# Reshaping a helical minibinder against a bacterial response regulatory domain

At one edge of this binding site stands an arginine, offering both a positive charge and a long hydrocarbon stem beside a patch of leucines. It belongs to our target, a bacterial response regulatory domain-containing protein, which an 80-residue minibinder meets with its first and third helices. The structures and binding effects here are all computed, so treat them as informed guesses that have not been measured.

Target sequence: MAIRVLLADDHEILRDGLSALLGRDKDIHVVGAASNGLEACELAKSLNPDVIVMDVSMPILNGIEATQKIMSEMPDMKIIALTMHREKFYVNGIKASGAKGYLLKDCAFDQLRNAIHTIANGDEYFENSLAVKV

Starting binder: SSLKEIAKRLISLLEQLVEENKDISEETREFAEEILEPLRKIRDKDDDDDDDDNYMFFLIQNAYQFEKKVEAEKEERKNQ

The two are predicted to dock like this:
Amino acid sequence: MAIRVLLADDHEILRDGLSALLGRDKDIHVVGAASNGLEACELAKSLNPDVIVMDVSMPILNGIEATQKIMSEMPDMKIIALTMHREKFYVNGIKASGAKGYLLKDCAFDQLRNAIHTIANGDEYFENSLAVKV
Amino acid sequence: SSLKEIAKRLISLLEQLVEENKDISEETREFAEEILEPLRKIRDKDDDDDDDDNYMFFLIQNAYQFEKKVEAEKEERKNQ
């Protein structure tokens, strides 16, 4: 069964290009694409994807706000934040929103594919989570 | 979609963005060509879909950065 993915990003080139590229993977099916946070919330409900790849810096409702809203209404949803921000405080806000992973927008494609599979399997994907070692 | 088809779509989007924003800097225009050149090579290759997905993603990421530079330059002109 293919992993059903919803993309949310306000930039057409990334949204269209990434949708088409992910669709080449037999294990991934992009079921929809949102251009803002409110649309992401609406499509999450109507499409019930397995994973959402959520741009943080969207208009109308940003990706952190969208994640919080989705997680309050659909607590089992699995969301990967996609961000340009490397700052620890920003990453912590992403974790607090209920996201199960984050990636930088300049990541390698193999990292994105691995993150999607990891989250779909019920695990977390946080590269900076290892900075807090017990 | 094949990498050839993805390249065609990206070329179309990039060329449209350049055409719609004739006021962008020469540096930004040159950046667009640095992305378009390898995309055109992928578009014009034989129909082998085994090409590197990582390289295509790299080109998509650069195209995204170009789109952001165009937006930033447009915003600068509005504040003049």

Each candidate is built from, and compared with, the best design so far, called the incumbent. Replacements are always in the binder.

## Tyr64→Ser

Binding with Tyr64→Ser is predicted to improve. In helix 3, the tyrosine lies against target His11, Leu14, Met84 and Lys105, and hydrogen-bonds to that lysine. Serine keeps only the Leu14 contact, but binder Leu13 now reaches target Asp16, and binder Glu67 bonds to the backbone of target Ile13. Removing the ring may let the helices settle more closely. This candidate becomes the incumbent.

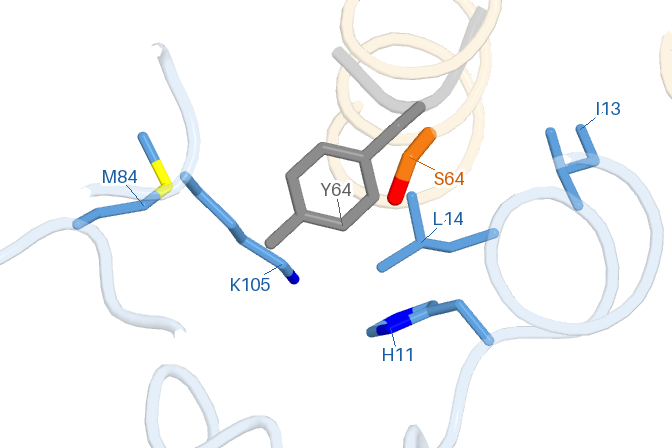
Tyr64→Ser, old side chain in gray and new in orange, with target His11, Ile13, Leu14, Met84 and Lys105 in blue. These views use one predicted model apiece and draw its polar contacts as dashes; the text counts only contacts that most of the models share.

## Leu10→Ile + Asn54→Leu + Glu67→Ala

This form of the binder is predicted to grip the target far less tightly. Leu54 rests on target Phe109 but cannot make asparagine's hydrogen bonds to Asp110 and the nearby target backbone. Ala67 gives up target His11 and the backbone bond to Ile13, while position 10 loses an already faint contact. The missing polar anchors are plausible causes, though neither is tested alone.

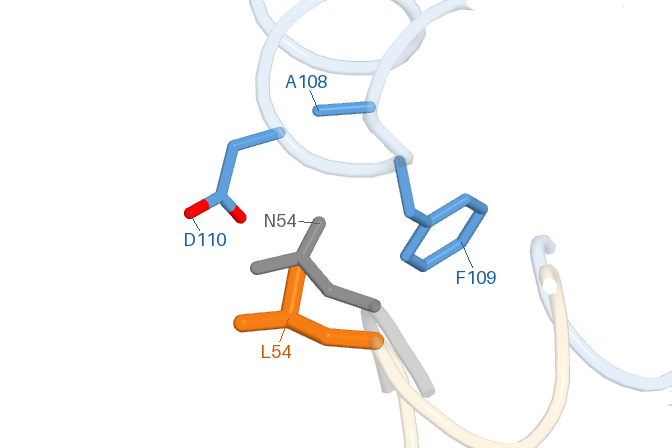
Asn54→Leu beside target Ala108, Phe109 and Asp110.

## Leu3→Asp + Gln61→Asp + Glu67→Phe

Modelled binding to the target under these replacements is severely impaired. Asp3 gains a salt bridge to target Arg24, but the shorter Asp61 loses glutamine's hydrogen bonds to the backbone of target Lys105 and Cys107. Phe67 only grazes target His11 and Ile13. The new charge pair apparently cannot repay the losses along helix 3.

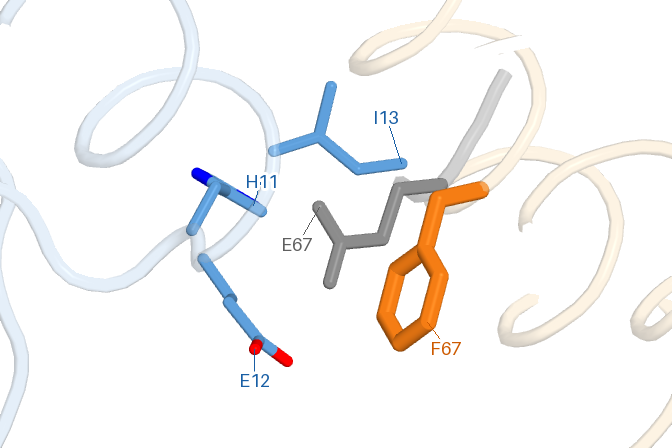
Glu67→Phe beside target His11, Glu12 and Ile13.

## Arg9→Asn + Asn54→His + Phe57→Asn

The combined change badly hurts predicted binding. Phe57 nestles among target Leu18, Leu21, Cys107, Ala108 and Phe109, whereas the smaller, polar asparagine reaches only Leu21 and Phe109. Position 9 loses its salt bridge to target Asp16, and His54 bonds to target Asp110 but no longer to the backbone. Underfilling the hydrophobic pocket is a likely contributor.

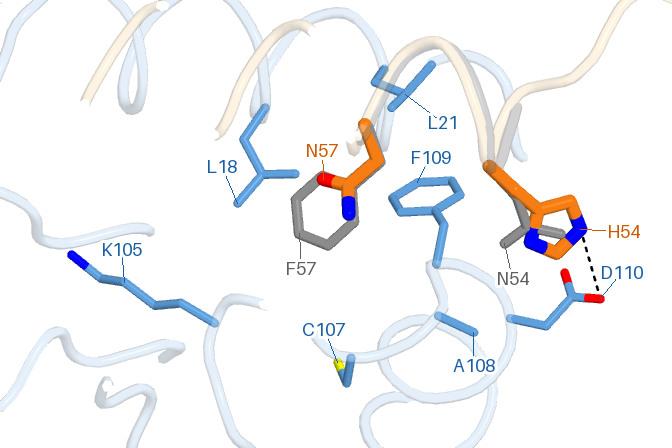
Phe57→Asn + Asn54→His with target Leu18, Leu21, Lys105, Cys107, Ala108, Phe109 and Asp110.

## Leu3→Met + Leu14→Ile + Ala63→Gly

Here's what this trio does to the binder: it raises predicted affinity. Flexible Met3 keeps leucine's contact with target Arg24 and extends to target Leu21. Binder Ile14 and Gly63 both ease away from target Ile13. The added hydrophobic reach may help, but the credit belongs to the set, and all three replacements pass into the new incumbent.

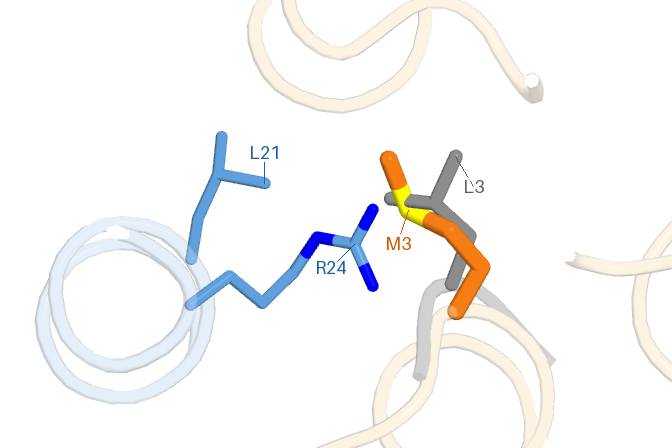
Leu3→Met beside target Leu21 and Arg24.

## Val70→Ala

Predicted binding with Val70→Ala holds. Neither side chain makes lasting contact with the target from this part of helix 3, so trimming it removes nothing from the interface. A tie leaves the incumbent in place.

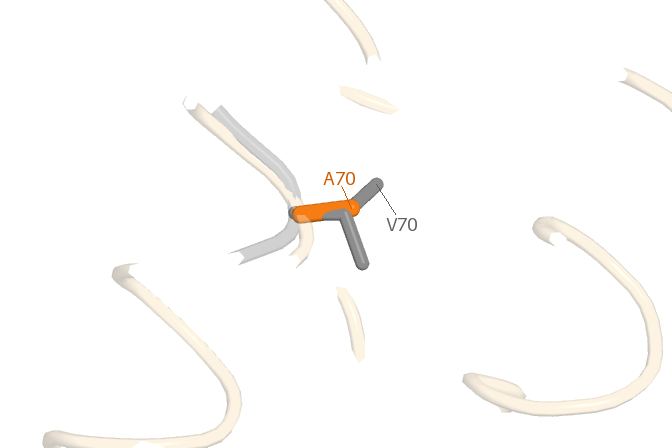
Val70→Ala, with no target residue near enough to draw.

## Leu13→Gln + Asp53→Gly + Gln61→Lys

This form is expected to grip the target about as tightly. Gln13 stays against target Ile13 and hydrogen-bonds to target Asp16. Lys61, long and able to donate hydrogen bonds, keeps those to the backbone of target Lys105 and Cys107. Gly53 surrenders salt bridges to target Arg24 and Arg113, which suggests they are dispensable or compensated here. The incumbent stays.

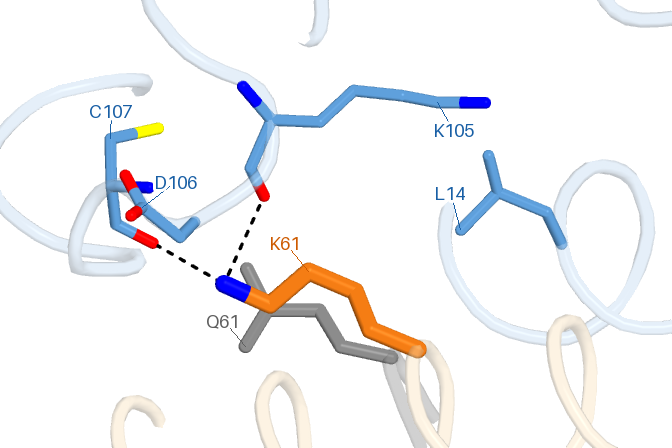
Gln61→Lys beside target Leu14, Lys105, Asp106 and Cys107.

## Glu71→Asp

Computed binding under Glu71→Asp is essentially preserved. The shorter acid loses its hydrogen bond to target His11, while binder Lys68 no longer sits close to the like charge of target Lys105. These effects may cancel, or both may be minor. The replacement is not kept.

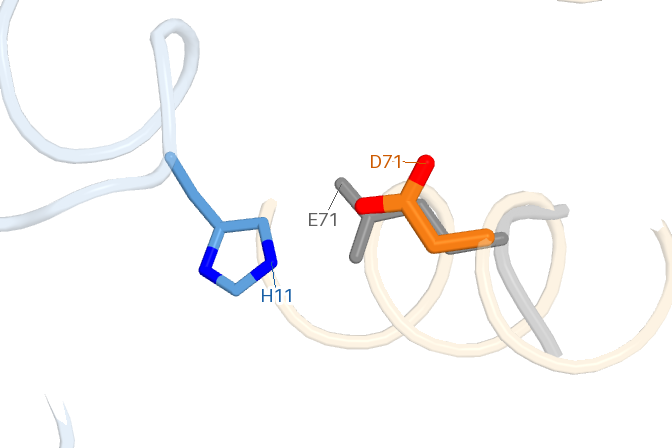
Glu71→Asp beside target His11.

## Leu13→Arg + Asp53→Tyr + Gly63→Tyr

The three-part change is predicted to hurt binding greatly. Arg13 keeps target Ile13 but loses Glu12 and Asp16, despite their opposite charge. Tyr53 trades its salt bridges for packing and a hydrogen bond at target Arg24, and Tyr63 hardly meets the target. Binder Met3 and Ile6 both lose hold of that arginine, so the added bulk may be displacing helix 1.

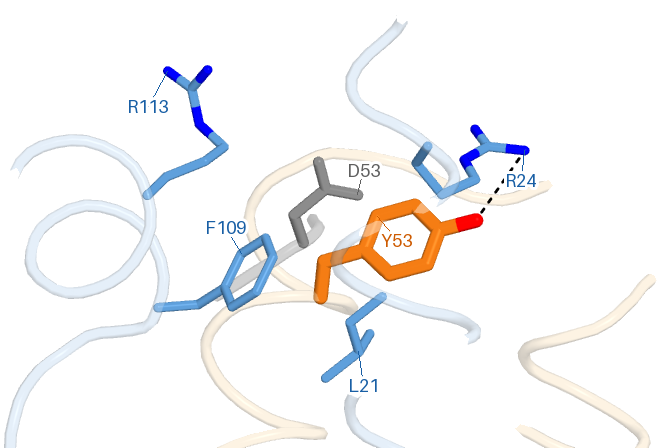
Asp53→Tyr among target Leu21, Arg24, Phe109 and Arg113.

## Leu13→Gln + Asp23→Glu + Gln61→Lys

Here's what these replacements do: they leave predicted affinity about the same. Gln13 again bonds to target Asp16, and Lys61 again holds the target backbone. Position 23 lies in a binder loop, clear of the interface. Keeping Asp53 this time brings no evident advantage, supporting the idea that its salt bridges add little. The incumbent remains.

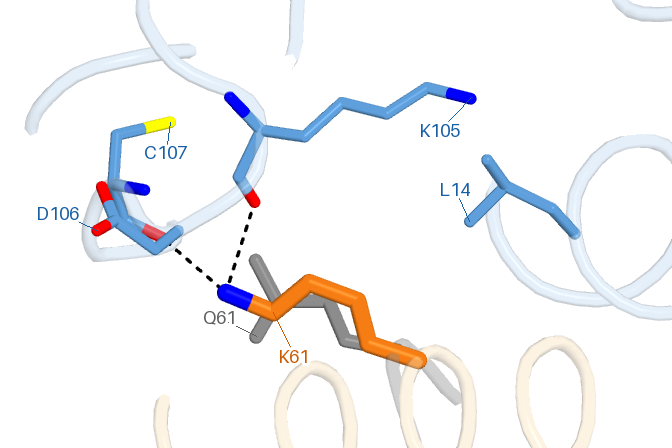
Gln61→Lys with target Leu14, Lys105, Asp106 and Cys107.

## Lys74→Arg

Binding with Lys74→Arg holds in the model. One positive side chain replaces another far along helix 3, and neither finds a stable partner on the target. Lysine stays.

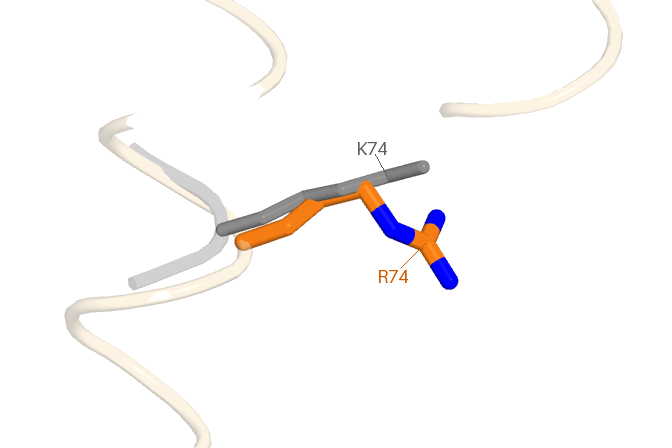
Lys74→Arg, too far from the target for any of its residues to be drawn.

## Ile6→Met

The Ile6→Met form is predicted to grip just about as tightly. From helix 1, methionine covers the same target residues as isoleucine: Ala20, Leu21 and Arg24. Binder Met3 slips off that leucine without evident cost. Either aliphatic side chain seems adequate, and the incumbent keeps isoleucine.

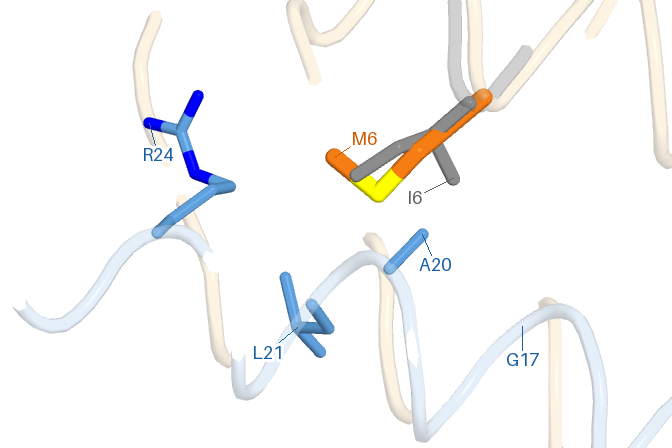
Ile6→Met beside target Gly17, Ala20, Leu21 and Arg24.

## Leu10→Ile + Leu13→Phe + Ile60→Met

Predicted binding under this combination is impaired. Ile10 remains marginal, Phe13 loses target Asp16, and Met60 shifts from target Leu14 to Ile13 while keeping Gly17 and Leu21. Binder Phe57 also parts from target Leu21. The replacements are all hydrophobic, so the trouble is probably one of shape.

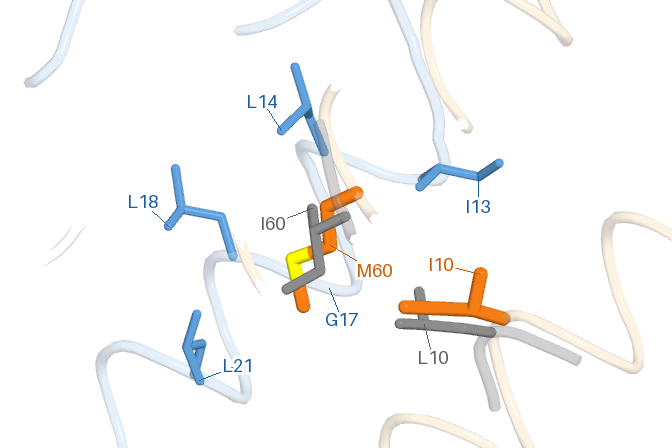
Ile60→Met + Leu10→Ile with target Ile13, Leu14, Gly17, Leu18 and Leu21.

## Leu10→Met

The Leu10→Met change is neutral for predicted binding. Leucine only brushes target Ile13 and Gly17, while methionine sits more firmly against Ile13. That extra contact seems to add little, and the incumbent is unchanged.

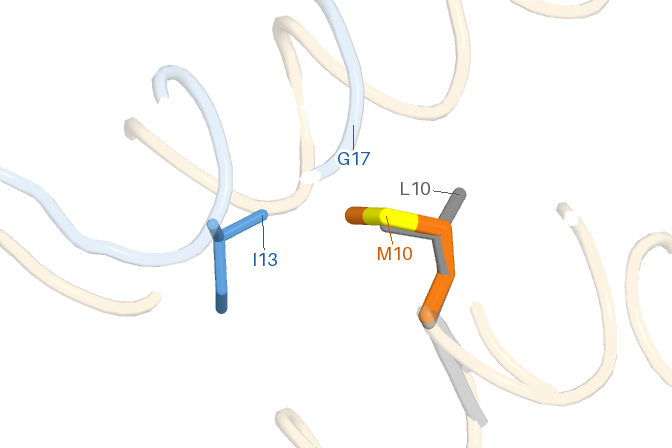
Leu10→Met beside target Ile13 and Gly17.

## Ser1→Tyr + Ile6→Phe + Leu13→Tyr

Here's what these aromatic replacements do: they sharply lower predicted affinity. Tyr1 leans on target Ala20, but Phe6 leaves target Leu21 and Arg24 for Gly17 and Ala20. Tyr13 hydrogen-bonds to target Glu12 and loses Asp16, and binder Ser64 comes away from target Leu14. Rigid rings may sit poorly against this target helix, though no single one can be blamed.

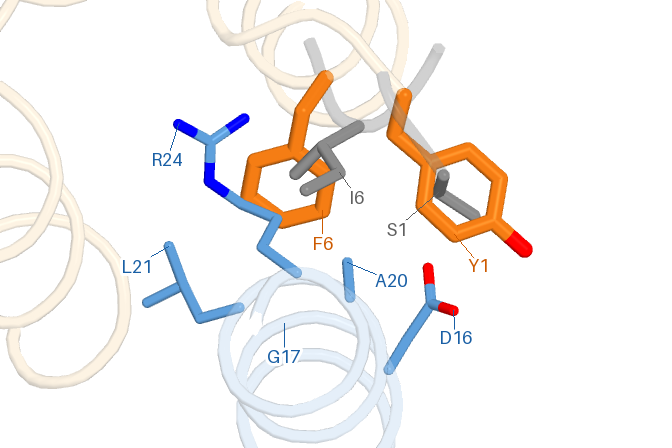
Ile6→Phe + Ser1→Tyr with target Asp16, Gly17, Ala20, Leu21 and Arg24.

## Leu17→Gln + Asn54→Ser + Lys68→Leu

Binding with these replacements is predicted to worsen drastically. In the incumbent, Leu17 skims target Ile13, Asn54 bonds to target Phe109 and Asp110, and Lys68 lies against target His11. Serine may be too short to stand in for asparagine, but the candidate cannot be placed reliably on the target, so its contacts offer no explanation.

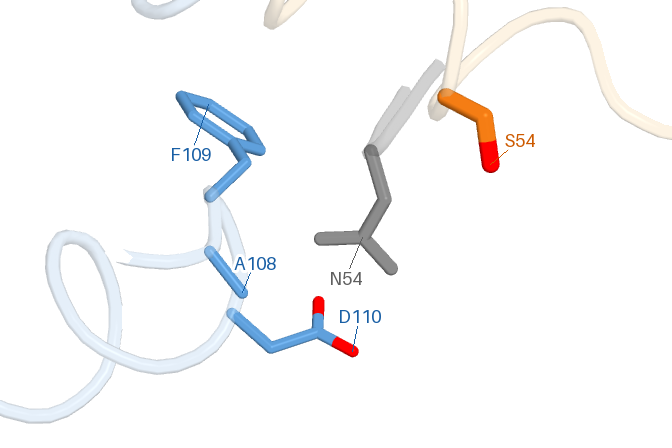
Asn54→Ser, laid onto the incumbent's pose, beside target Ala108, Phe109 and Asp110.

## The resulting design

The best design carries Leu3→Met + Leu14→Ile + Ala63→Gly + Tyr64→Ser. It is predicted to bind better than the starting binder, and its interface is modelled with confidence.

Final binder: SSMKEIAKRLISLIEQLVEENKDISEETREFAEEILEPLRKIRDKDDDDDDDDNYMFFLIQNGSQFEKKVEAEKEERKNQ

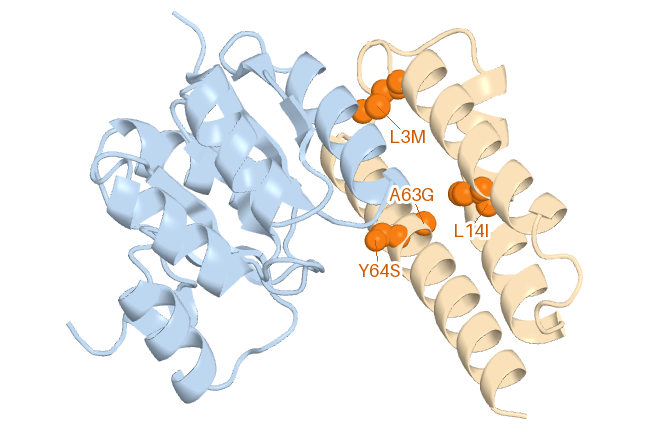
The whole complex, target in pale blue and binder in pale orange, with side chains that differ from the start as orange spheres.

## What this target wants

The predictions favor a hydrophobic core, with binder Phe57 in the pocket around target Leu18 and Phe109, Ile60 over target Leu14 and Gly17, and Met56 on target Leu21. Aliphatic side chains at binder positions 3 and 6 suit the patch by target Leu21 and Arg24. At position 64, the small serine is preferred to tyrosine.

Around that core, they favor keeping the polar links: binder Asn54 to target Asp110 and its neighboring backbone, Glu67 to the backbone at target Ile13, and a long donor at 61, glutamine or lysine, to the backbone of target Lys105 and Cys107. Contact with target Asp16 also looks worth preserving, through binder Arg9 and a leucine or glutamine at 13. Binder positions 70, 71 and 74 tolerate the modest replacements tried.

The predictions argue against crowding helix 1 with aromatic rings, putting a small polar residue at 57, or giving up backbone hydrogen bonds. These cautions come from grouped replacements, so they are inferences about the individual positions.